Designing a minibinder for a DUF5361 domain-containing protein from Raoultibacter

Target sequence: MLLARMLDEYPVHVRADMQQYYGLNIERMGIDYSMRHAADLIAMLPSKSRTFRAIDARYEWDMNEYLLAEAVDSLHMMVWANSKDAQKNRNRPKPLPRPGSGSPSRETIGLDAEEYAVELMKPRKEVGYGNGYR

Starting binder sequence: SRAERRLRRFERRMLRLLRENLPDDTIVRRSSAYDDDEVSFIARDRRGRRRIFNFLRSEDDDGTYKAVSFSPDRGITAAEATSDADIVAFIRR

Structure prediction before any mutation:
Amino acid sequence: MLLARMLDEYPVHVRADMQQYYGLNIERMGIDYSMRHAADLIAMLPSKSRTFRAIDARYEWDMNEYLLAEAVDSLHMMVWANSKDAQKNRNRPKPLPRPGSGSPSRETIGLDAEEYAVELMKPRKEVGYGNGYR
Amino acid sequence: SRAERRLRRFERRMLRLLRENLPDDTIVRRSSAYDDDEVSFIARDRRGRRRIFNFLRSEDDDGTYKAVSFSPDRGITAAEATSDADIVAFIRR
């Protein structure tokens, strides 16, 4: 159940998000509202919430940020391709870092990262964009 | 009703486990009950510090429980449990 897992793994994040988004004190669960009510509220937290960002850093960006990063990468490549540096094959632009991008994991991102990677990778499948920007 | 009897049995069972597994000078009282499957309790120690316990029985009646607790000293703790022994361990955390 999502509630038990979130509270076990991310108790401080859930506390802060309940207060910020709903004005509810998590410590009043069972007094002012039920666990079932809290579970529904936590499930409906925004993707950029502290709790969801703690589960997977890729929630730090929505579609807009990913699209802008792709556009910036393409522009950097176009500028470089028309520069003297490209003639000498130096200073080739590197992509902007994305939260949770295809970079090798530097730390152990939780096992759940693979489950969420499918959802995050869907925005990167935008048609006709990323094809040659390297 | 049948749902009310199930709730009262569940409530009595959880209250018994709390009283048996918290310090003798702890006062445990009922807080709320929700639907036929969720009960809550407030435990106060002799210094007045409080712990709140929330227990939810599985909808499938498969013997699974969800438990959440708050205290100043322990923060928020949560567990899924499949037996009274698991609930006792949760209470003692």

Every structure and outcome here reflects a prediction model's view of the interface, and none is a laboratory measurement.

Variant 1. Do the binder substitutions Ser31→Gly, Ile52→Leu and Glu59→Gln give the target a stronger predicted partner than the starting design? Result: no, a weaker one, and the start remains the current lead. In that design, loop residue Ser31 hydrogen-bonds to the backbone of target Gly30, Ile52 on strand 3 rests against target Ile31, and loop residue Glu59 forms a salt bridge with target Arg36. The variant cannot be placed reliably, so its contacts offer no explanation.

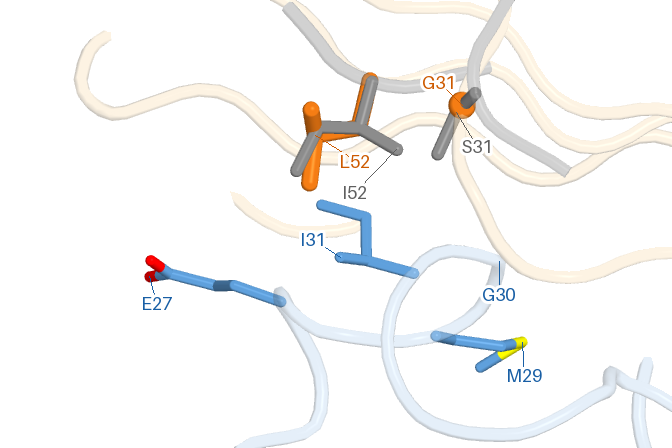
Ile52→Leu and Ser31→Gly overlaid on the earlier pose near target Gly30 and Ile31, with old side chains gray, new ones orange and target residues blue. Dashes in these pictures mark polar contacts in a single prediction; the text follows the consensus of the predictions, so the two can differ.

Variant 2. After Glu38→Arg and Glu80→Gln, does predicted binding go down? Result: yes, it goes down, and neither is kept. In the lead, Glu38 on strand 2 lies against target Ser34 and Met35 and hydrogen-bonds to the latter's backbone, while Glu80 on strand 5 bonds to the backbone of target Met1. No trustworthy pose emerges. An arginine may be unwelcome so near target Arg36, but it is not tested alone.

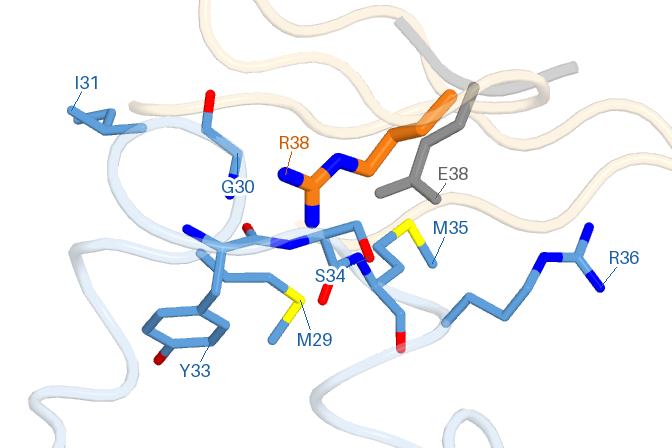
Glu38→Arg overlaid on the earlier pose beside target Ser34, Met35 and Arg36.

Variant 3. Is complex formation predicted to be favored or disfavored by Glu38→Asp, Leu56→Met and Phe70→Ile? Result: favored, and this becomes the current lead. The shorter Asp38 leaves target Ser34 but hydrogen-bonds to the backbone of both Met35 and Arg36. On strand 3, Met56 keeps the leucine's contact with target Met35 and trades Met1 for Arg36. On strand 4, Ile70 still touches target Glu27 and adds Met29. Binder Glu59 also settles against target Arg36. A closer fit along this stretch may explain the gain, though no single substitution can be credited.

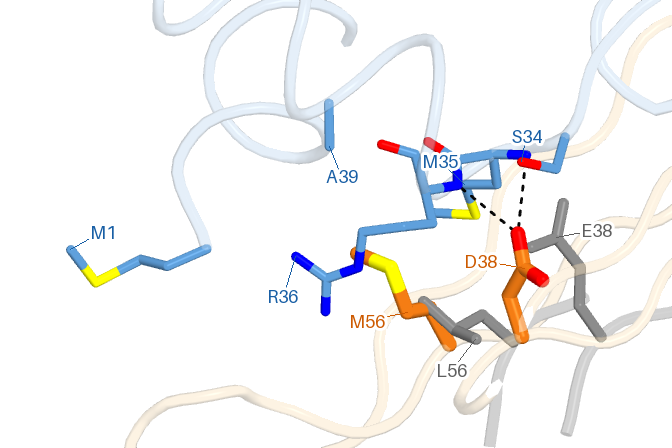
Glu38→Asp and Leu56→Met with target Met1, Met35 and Arg36.

Variant 4. With Ser40→Ala and Glu59→Arg, is the binder expected to attach better than before? Result: yes, it attaches better, and both enter the current lead. On strand 2, Ala40 sits against target Gly30, as the serine did. Arg59 still leans on target Arg36, but a salt bridge has become a meeting of positive charges. These contacts do not explain the improvement.

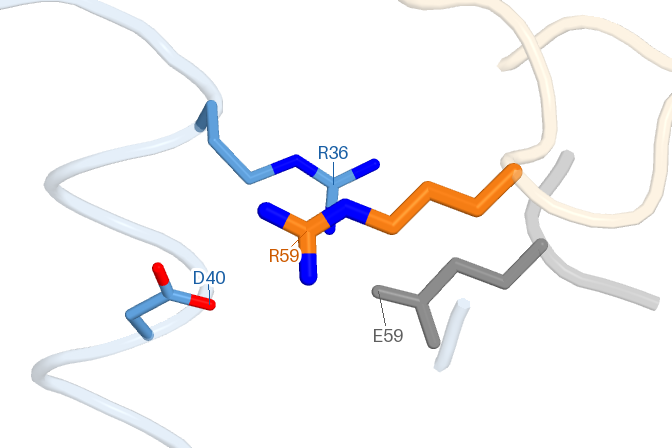
Glu59→Arg near target Arg36 and Asp40.

Variant 5. Where does the model put Arg59→Asn: stronger binder, weaker binder or no change? Result: no appreciable change, so Arg59 stays. The neutral asparagine replaces the like-charge contact with a hydrogen bond to target Arg36, and binder Arg50 gains contact with target Ile31. Since this apparently friendlier chemistry brings no benefit, loop position 59 may contribute little.

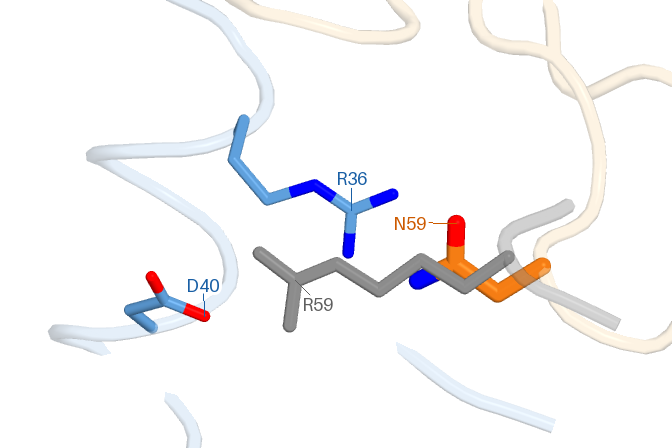
Arg59→Asn near target Arg36 and Asp40.

Variant 6. Do Met14→Lys, Ala33→Val and Asn54→Ile push predicted affinity up or down? Result: far down, and all are dropped. Position 14, in helix 1, has no lasting target contact in either form. Loop residue Ala33 nestles against target Gly30, Ile31 and Tyr33, contacts that valine loses. On strand 3, Asn54 touches target Met29 and Met35 and hydrogen-bonds to the Met29 backbone, whereas isoleucine retains only Met35. The binder adopts a different pose, perhaps because branched side chains fit poorly beside this target loop.

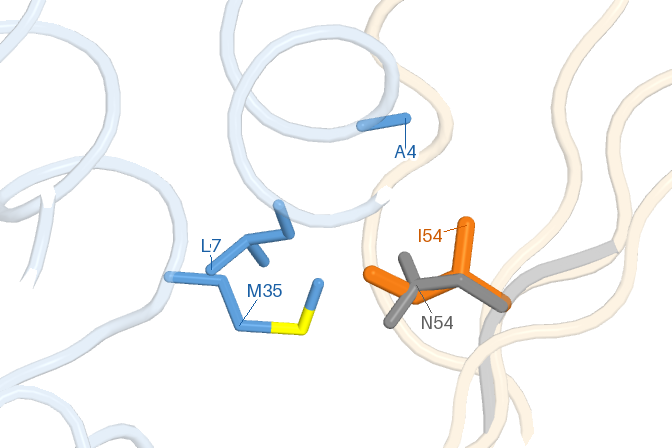
Asn54→Ile with target Ala4, Leu7 and Met35, the old binder overlaid on the new pose.

Variant 7. Do Asp37→Tyr and Glu80→Ile make a stronger predicted partner than the current lead? Result: no, a weaker one, so the lead stands. Loop residue Asp37 forms a salt bridge with target Arg36, which tyrosine only grazes. Ile80 packs against target Met1, where the glutamate merely brushed Met1 and Ala4. The lost charge pair is a plausible cause, although the two changes are not separated.

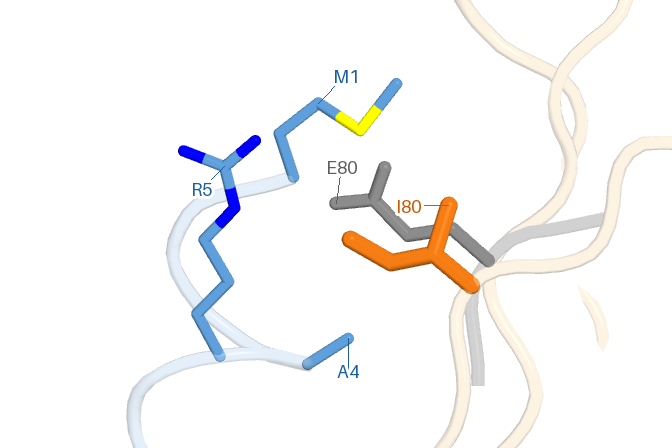
Glu80→Ile beside target Met1, Ala4 and Arg5.

Variant 8. Does modelled binding fall after Arg59→Asp? Result: no, it stays about level, and Arg59 remains. Aspartate restores a salt bridge with target Arg36, yet positive, neutral and negative side chains have now fared alike in this loop position, possibly because water weakens charge interactions there. This hints that Ser40→Ala mattered in variant 4, without establishing it.

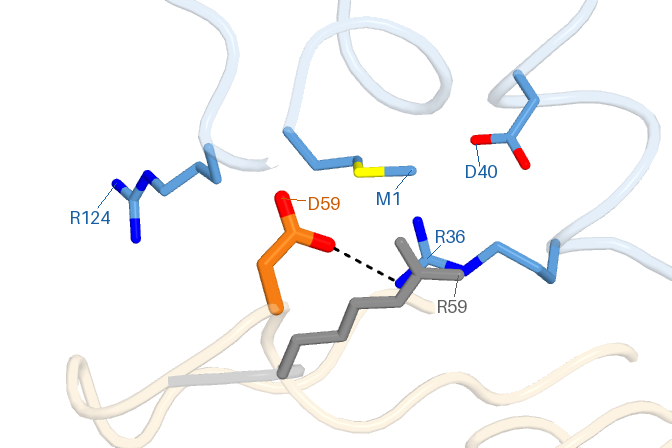
Arg59→Asp with target Arg36 and Asp40.

Variant 9. Does the prediction favor or disfavor the complex with Asp35→Phe and Ile76→Leu? Result: it is disfavored, and both are set aside. Loop residue Asp35 lies against target Arg36, while phenylalanine touches Ser34 instead. On strand 5, Leu76 meets target Leu7 and Ile26 just as isoleucine does. Removing an acid near the arginine may be costly, but leucine's different shape could also matter.

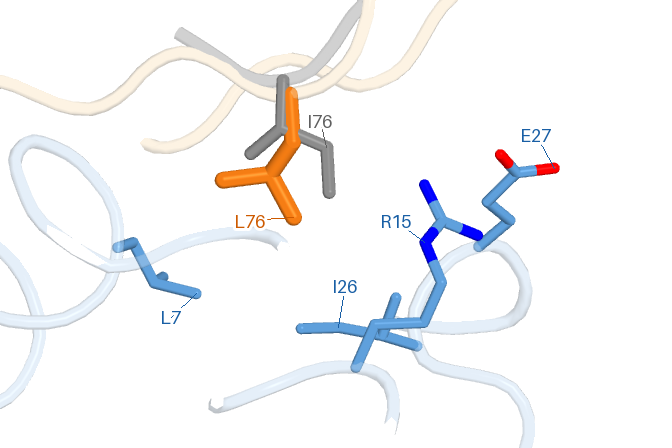
Ile76→Leu beside target Leu7 and Ile26.

Variant 10. Is the binder predicted to attach better after Asp37→Pro? Result: no, it attaches far less well, and Asp37 stays. Proline touches target Arg36 but cannot form the aspartate's salt bridge, and its ring may also distort the binder's loop. Together with variant 7, this suggests that the negative charge at position 37 is valuable.

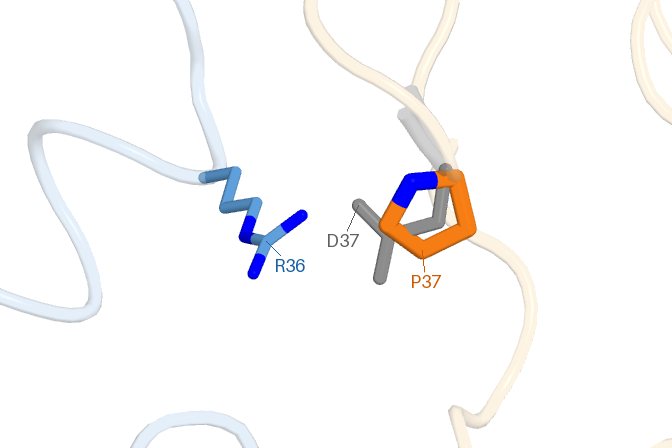
Asp37→Pro beside target Arg36.

Variant 11. In the model, do Arg57→Glu, Ile76→Lys and Ala78→Tyr give a stronger binder, a weaker one or no change? Result: a much weaker binder, which is discarded. In the lead, Arg57 on strand 3 skims target Arg36, while on strand 5 Ile76 touches target Leu7 and Ile26, and Ala78 touches target Ala4. The variant has no dependable pose. A charge in a hydrophobic patch and a large ring in place of alanine are both suspects, but neither is isolated.

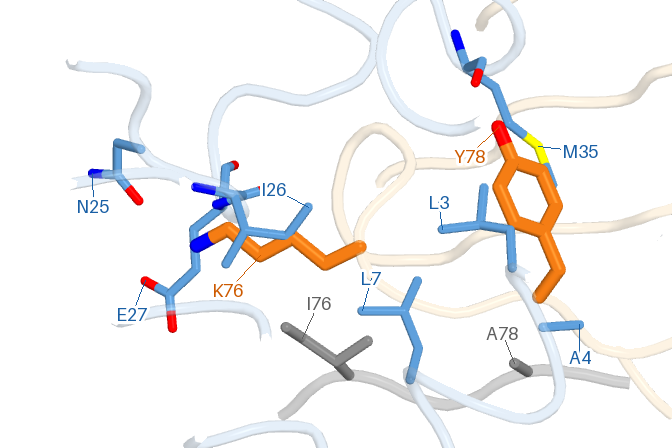
Ala78→Tyr and Ile76→Lys overlaid on the earlier pose near target Ala4, Leu7 and Ile26.

Variant 12. Which way does Lys66→Glu move predicted affinity? Result: far up, making this the current lead. On strand 4, the lysine rests against target Met1. Glutamate instead packs against target Leu2 and Ala4 and hydrogen-bonds to the backbone of Leu3 and Ala4, at the start of a helix. A helix's first turn exposes backbone NH groups and carries a partial positive charge, so an acid probably suits it much better than lysine. Elsewhere, binder Met56, Ala78 and Glu80 gain contact with target Ala39, Asp8 and Leu2 respectively, while binder Asp38 loses its bond to the target Arg36 backbone.

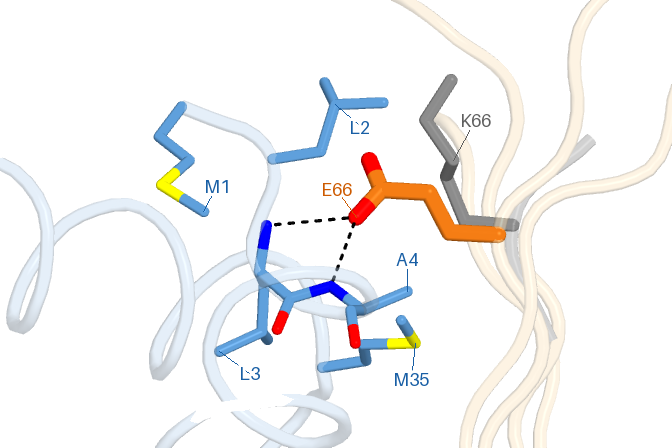
Lys66→Glu with target Met1, Leu2, Leu3 and Ala4.

Variant 13. Does Ala33→Ser offer the target a stronger predicted partner? Result: no, a roughly equivalent one, so Ala33 stays. Serine preserves this loop position's contacts with target Gly30, Ile31 and Tyr33 and adds a hydrogen bond to the Ile31 backbone, while binder Ile52 loses touch with target Gly30. Either small residue seems to fit, and the new bond may simply replace one with water.

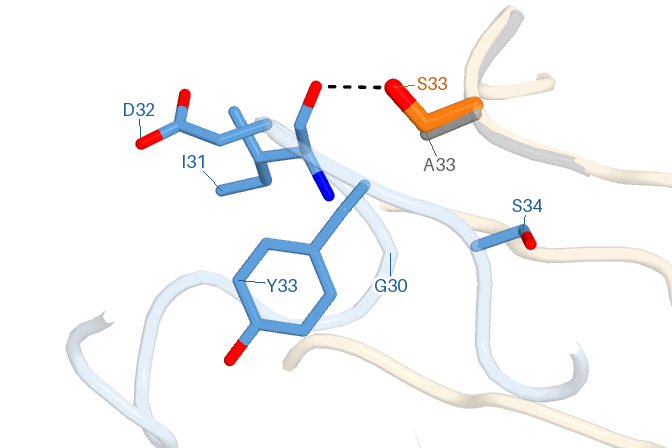
Ala33→Ser against target Gly30, Ile31 and Tyr33.

Variant 14. After Glu66→Trp, is binding expected to drop? Result: yes, it drops, and Glu66 is retained. Tryptophan packs against target Met1 and Ala4 but loses the hydrogen bonds to the Leu3 and Ala4 backbone. Binder Met56 and Glu80 also part from target Ala39 and Leu2. Both lysine and tryptophan thus trail glutamate, supporting the inference that the helix end wants a hydrogen-bond acceptor more than bulk.

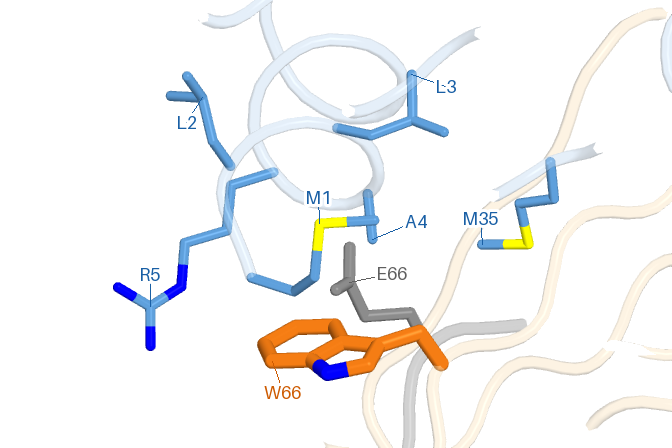
Glu66→Trp with target Met1, Leu2, Leu3 and Ala4.

Variant 15. Do Phe55→His and Ala78→Gly favor or disfavor the modelled complex? Result: they strongly disfavor it, and neither is carried forward. In the lead, Phe55 on strand 3 hardly reaches target Met35, while Ala78 fits against target Ala4, Leu7 and Asp8. The variant's placement is too uncertain to read. Glycine removes the methyl group that faces the target helix, and either substitution might destabilize the binder's sheet.

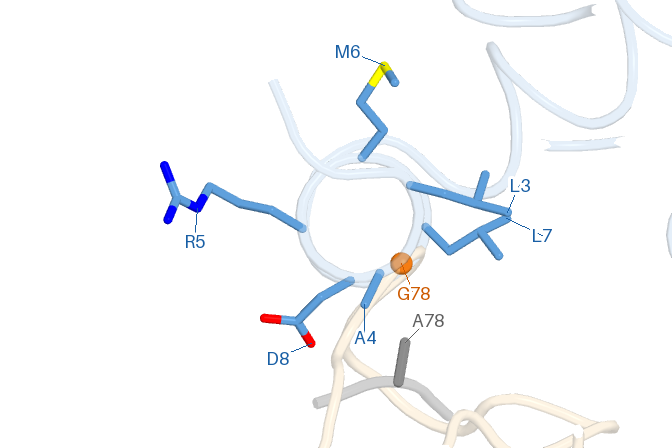
Ala78→Gly overlaid on the earlier pose near target Ala4, Leu7 and Asp8.

Variant 16. With Tyr34→His, does the model have the binder attaching better? Result: no, about as before, and Tyr34 stays. Either ring makes only glancing contact with target Ser34, suggesting that this loop position lies at the interface's edge. Binder Asp35 gains a hydrogen bond to target Ser34 without evident benefit.

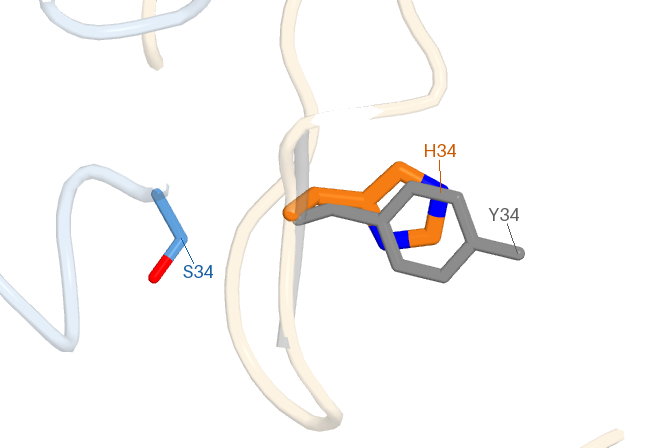
Tyr34→His near target Ser34.

Variant 17. Is Asn54→Ser predicted to give stronger binding, weaker binding or no change? Result: essentially no change, so Asn54 remains. Serine keeps contact with target Met35 but gives up both the packing and the backbone hydrogen bond with Met29. Binder Asp38 gains packing and a backbone hydrogen bond with target Arg36, while binder Ala78 loses target Asp8. The bond to Met29 appears dispensable, or else these shifts make up for it.

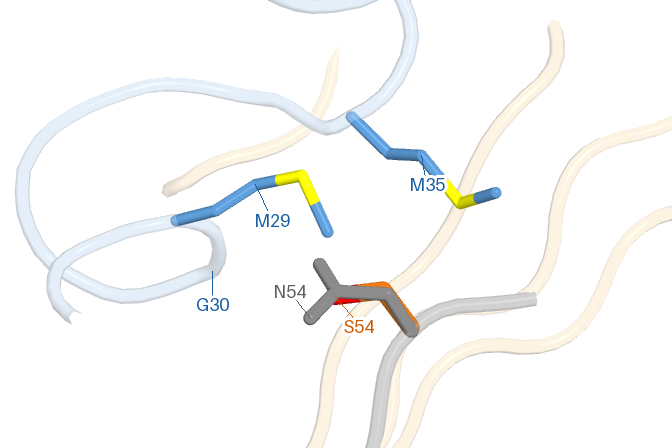
Asn54→Ser with target Met29, Gly30 and Met35.

Variant 18. Do Asn54→Ile, Arg59→Asp and Ala78→Val raise or lower predicted affinity? Result: they lower it sharply, and the lead stands. Ile54 touches target Met29, Gly30 and Met35 but lacks the hydrogen bond. Asp59 has no persistent contact, whereas arginine touches target Arg36 and, in this lead, forms a salt bridge with target Asp40. Val78 keeps target Ala4 but loses Leu7 and Asp8. Binder Asp38, Met56 and Arg57 also lose contacts with target Met35, Ala39 and Arg36 respectively, despite new packing on target Ile31 and Met1. Asp59 alone was harmless in an earlier lead, so crowding by the branched residues seems the likelier cause.

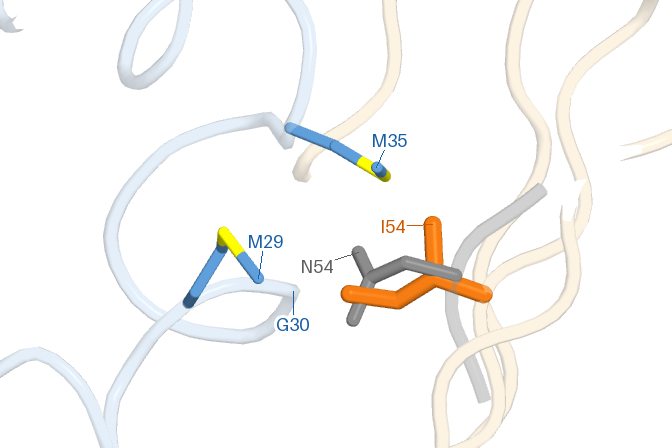
Asn54→Ile with target Met29, Gly30 and Met35.

Variant 19. Does Tyr34→Leu produce a stronger predicted partner than the current lead? Result: no, a comparable one, and it is not adopted. Like tyrosine and histidine, leucine scarcely meets target Ser34, which probably explains why this loop position accepts all three.

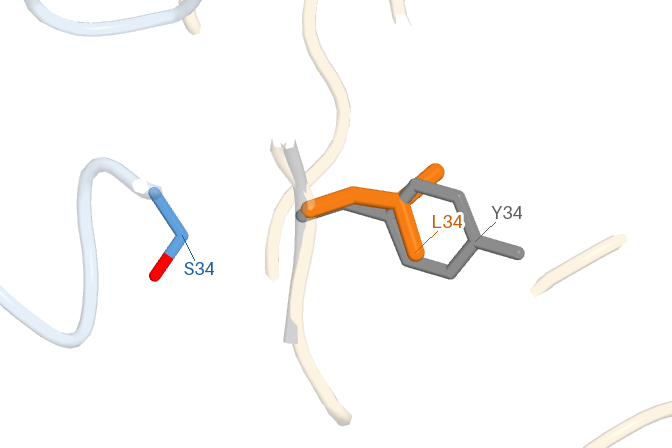
Tyr34→Leu near target Ser34.

The best design overall is variant 12, carrying Glu38→Asp, Ser40→Ala, Leu56→Met, Glu59→Arg, Lys66→Glu and Phe70→Ile. It is predicted to bind far better than the start, and its interface is modelled with confidence.

Final binder sequence: SRAERRLRRFERRMLRLLRENLPDDTIVRRSSAYDDDDVAFIARDRRGRRRIFNFMRSRDDDGTYEAVSISPDRGITAAEATSDADIVAFIRR

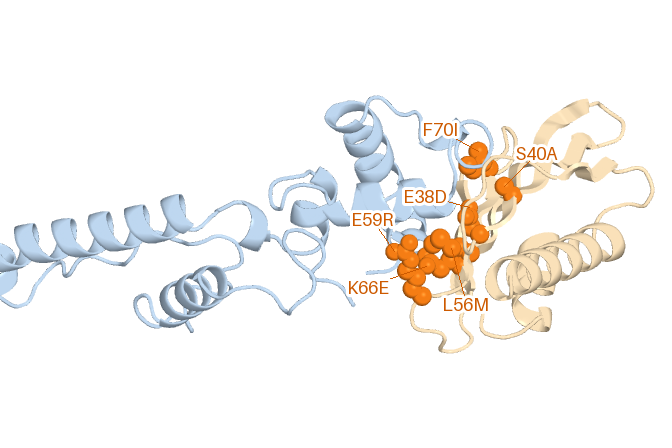
The whole final complex, with the target pale blue, the binder pale orange and side chains that differ from the start shown as orange spheres.

What does this target want from a binder? The predictions most clearly favor two acids: binder Glu66, bonding to the backbone of target Leu3 and Ala4, and binder Asp37, pairing with target Arg36. Binder Asp38, Met56 and Ile70 are favored as a group, covering target Met35, Arg36 and Met29. Hydrophobic Val68 and Ile76 on the binder meet target Leu7.

The favored designs keep side chains small where the binder approaches closely: alanine or serine at 33 and alanine at 40 against the target's Gly30 loop, asparagine or serine at 54 by target Met35, and alanine at 78 against the target's first helix. Binder positions 34 and 59 tolerate varied chemistry.

The predictions argue against lysine or tryptophan at binder position 66 and against giving up the acid at 37. They also discourage valine at 33, isoleucine at 54, lysine at 76 and glycine, valine or tyrosine at 78, though these appear only alongside other substitutions.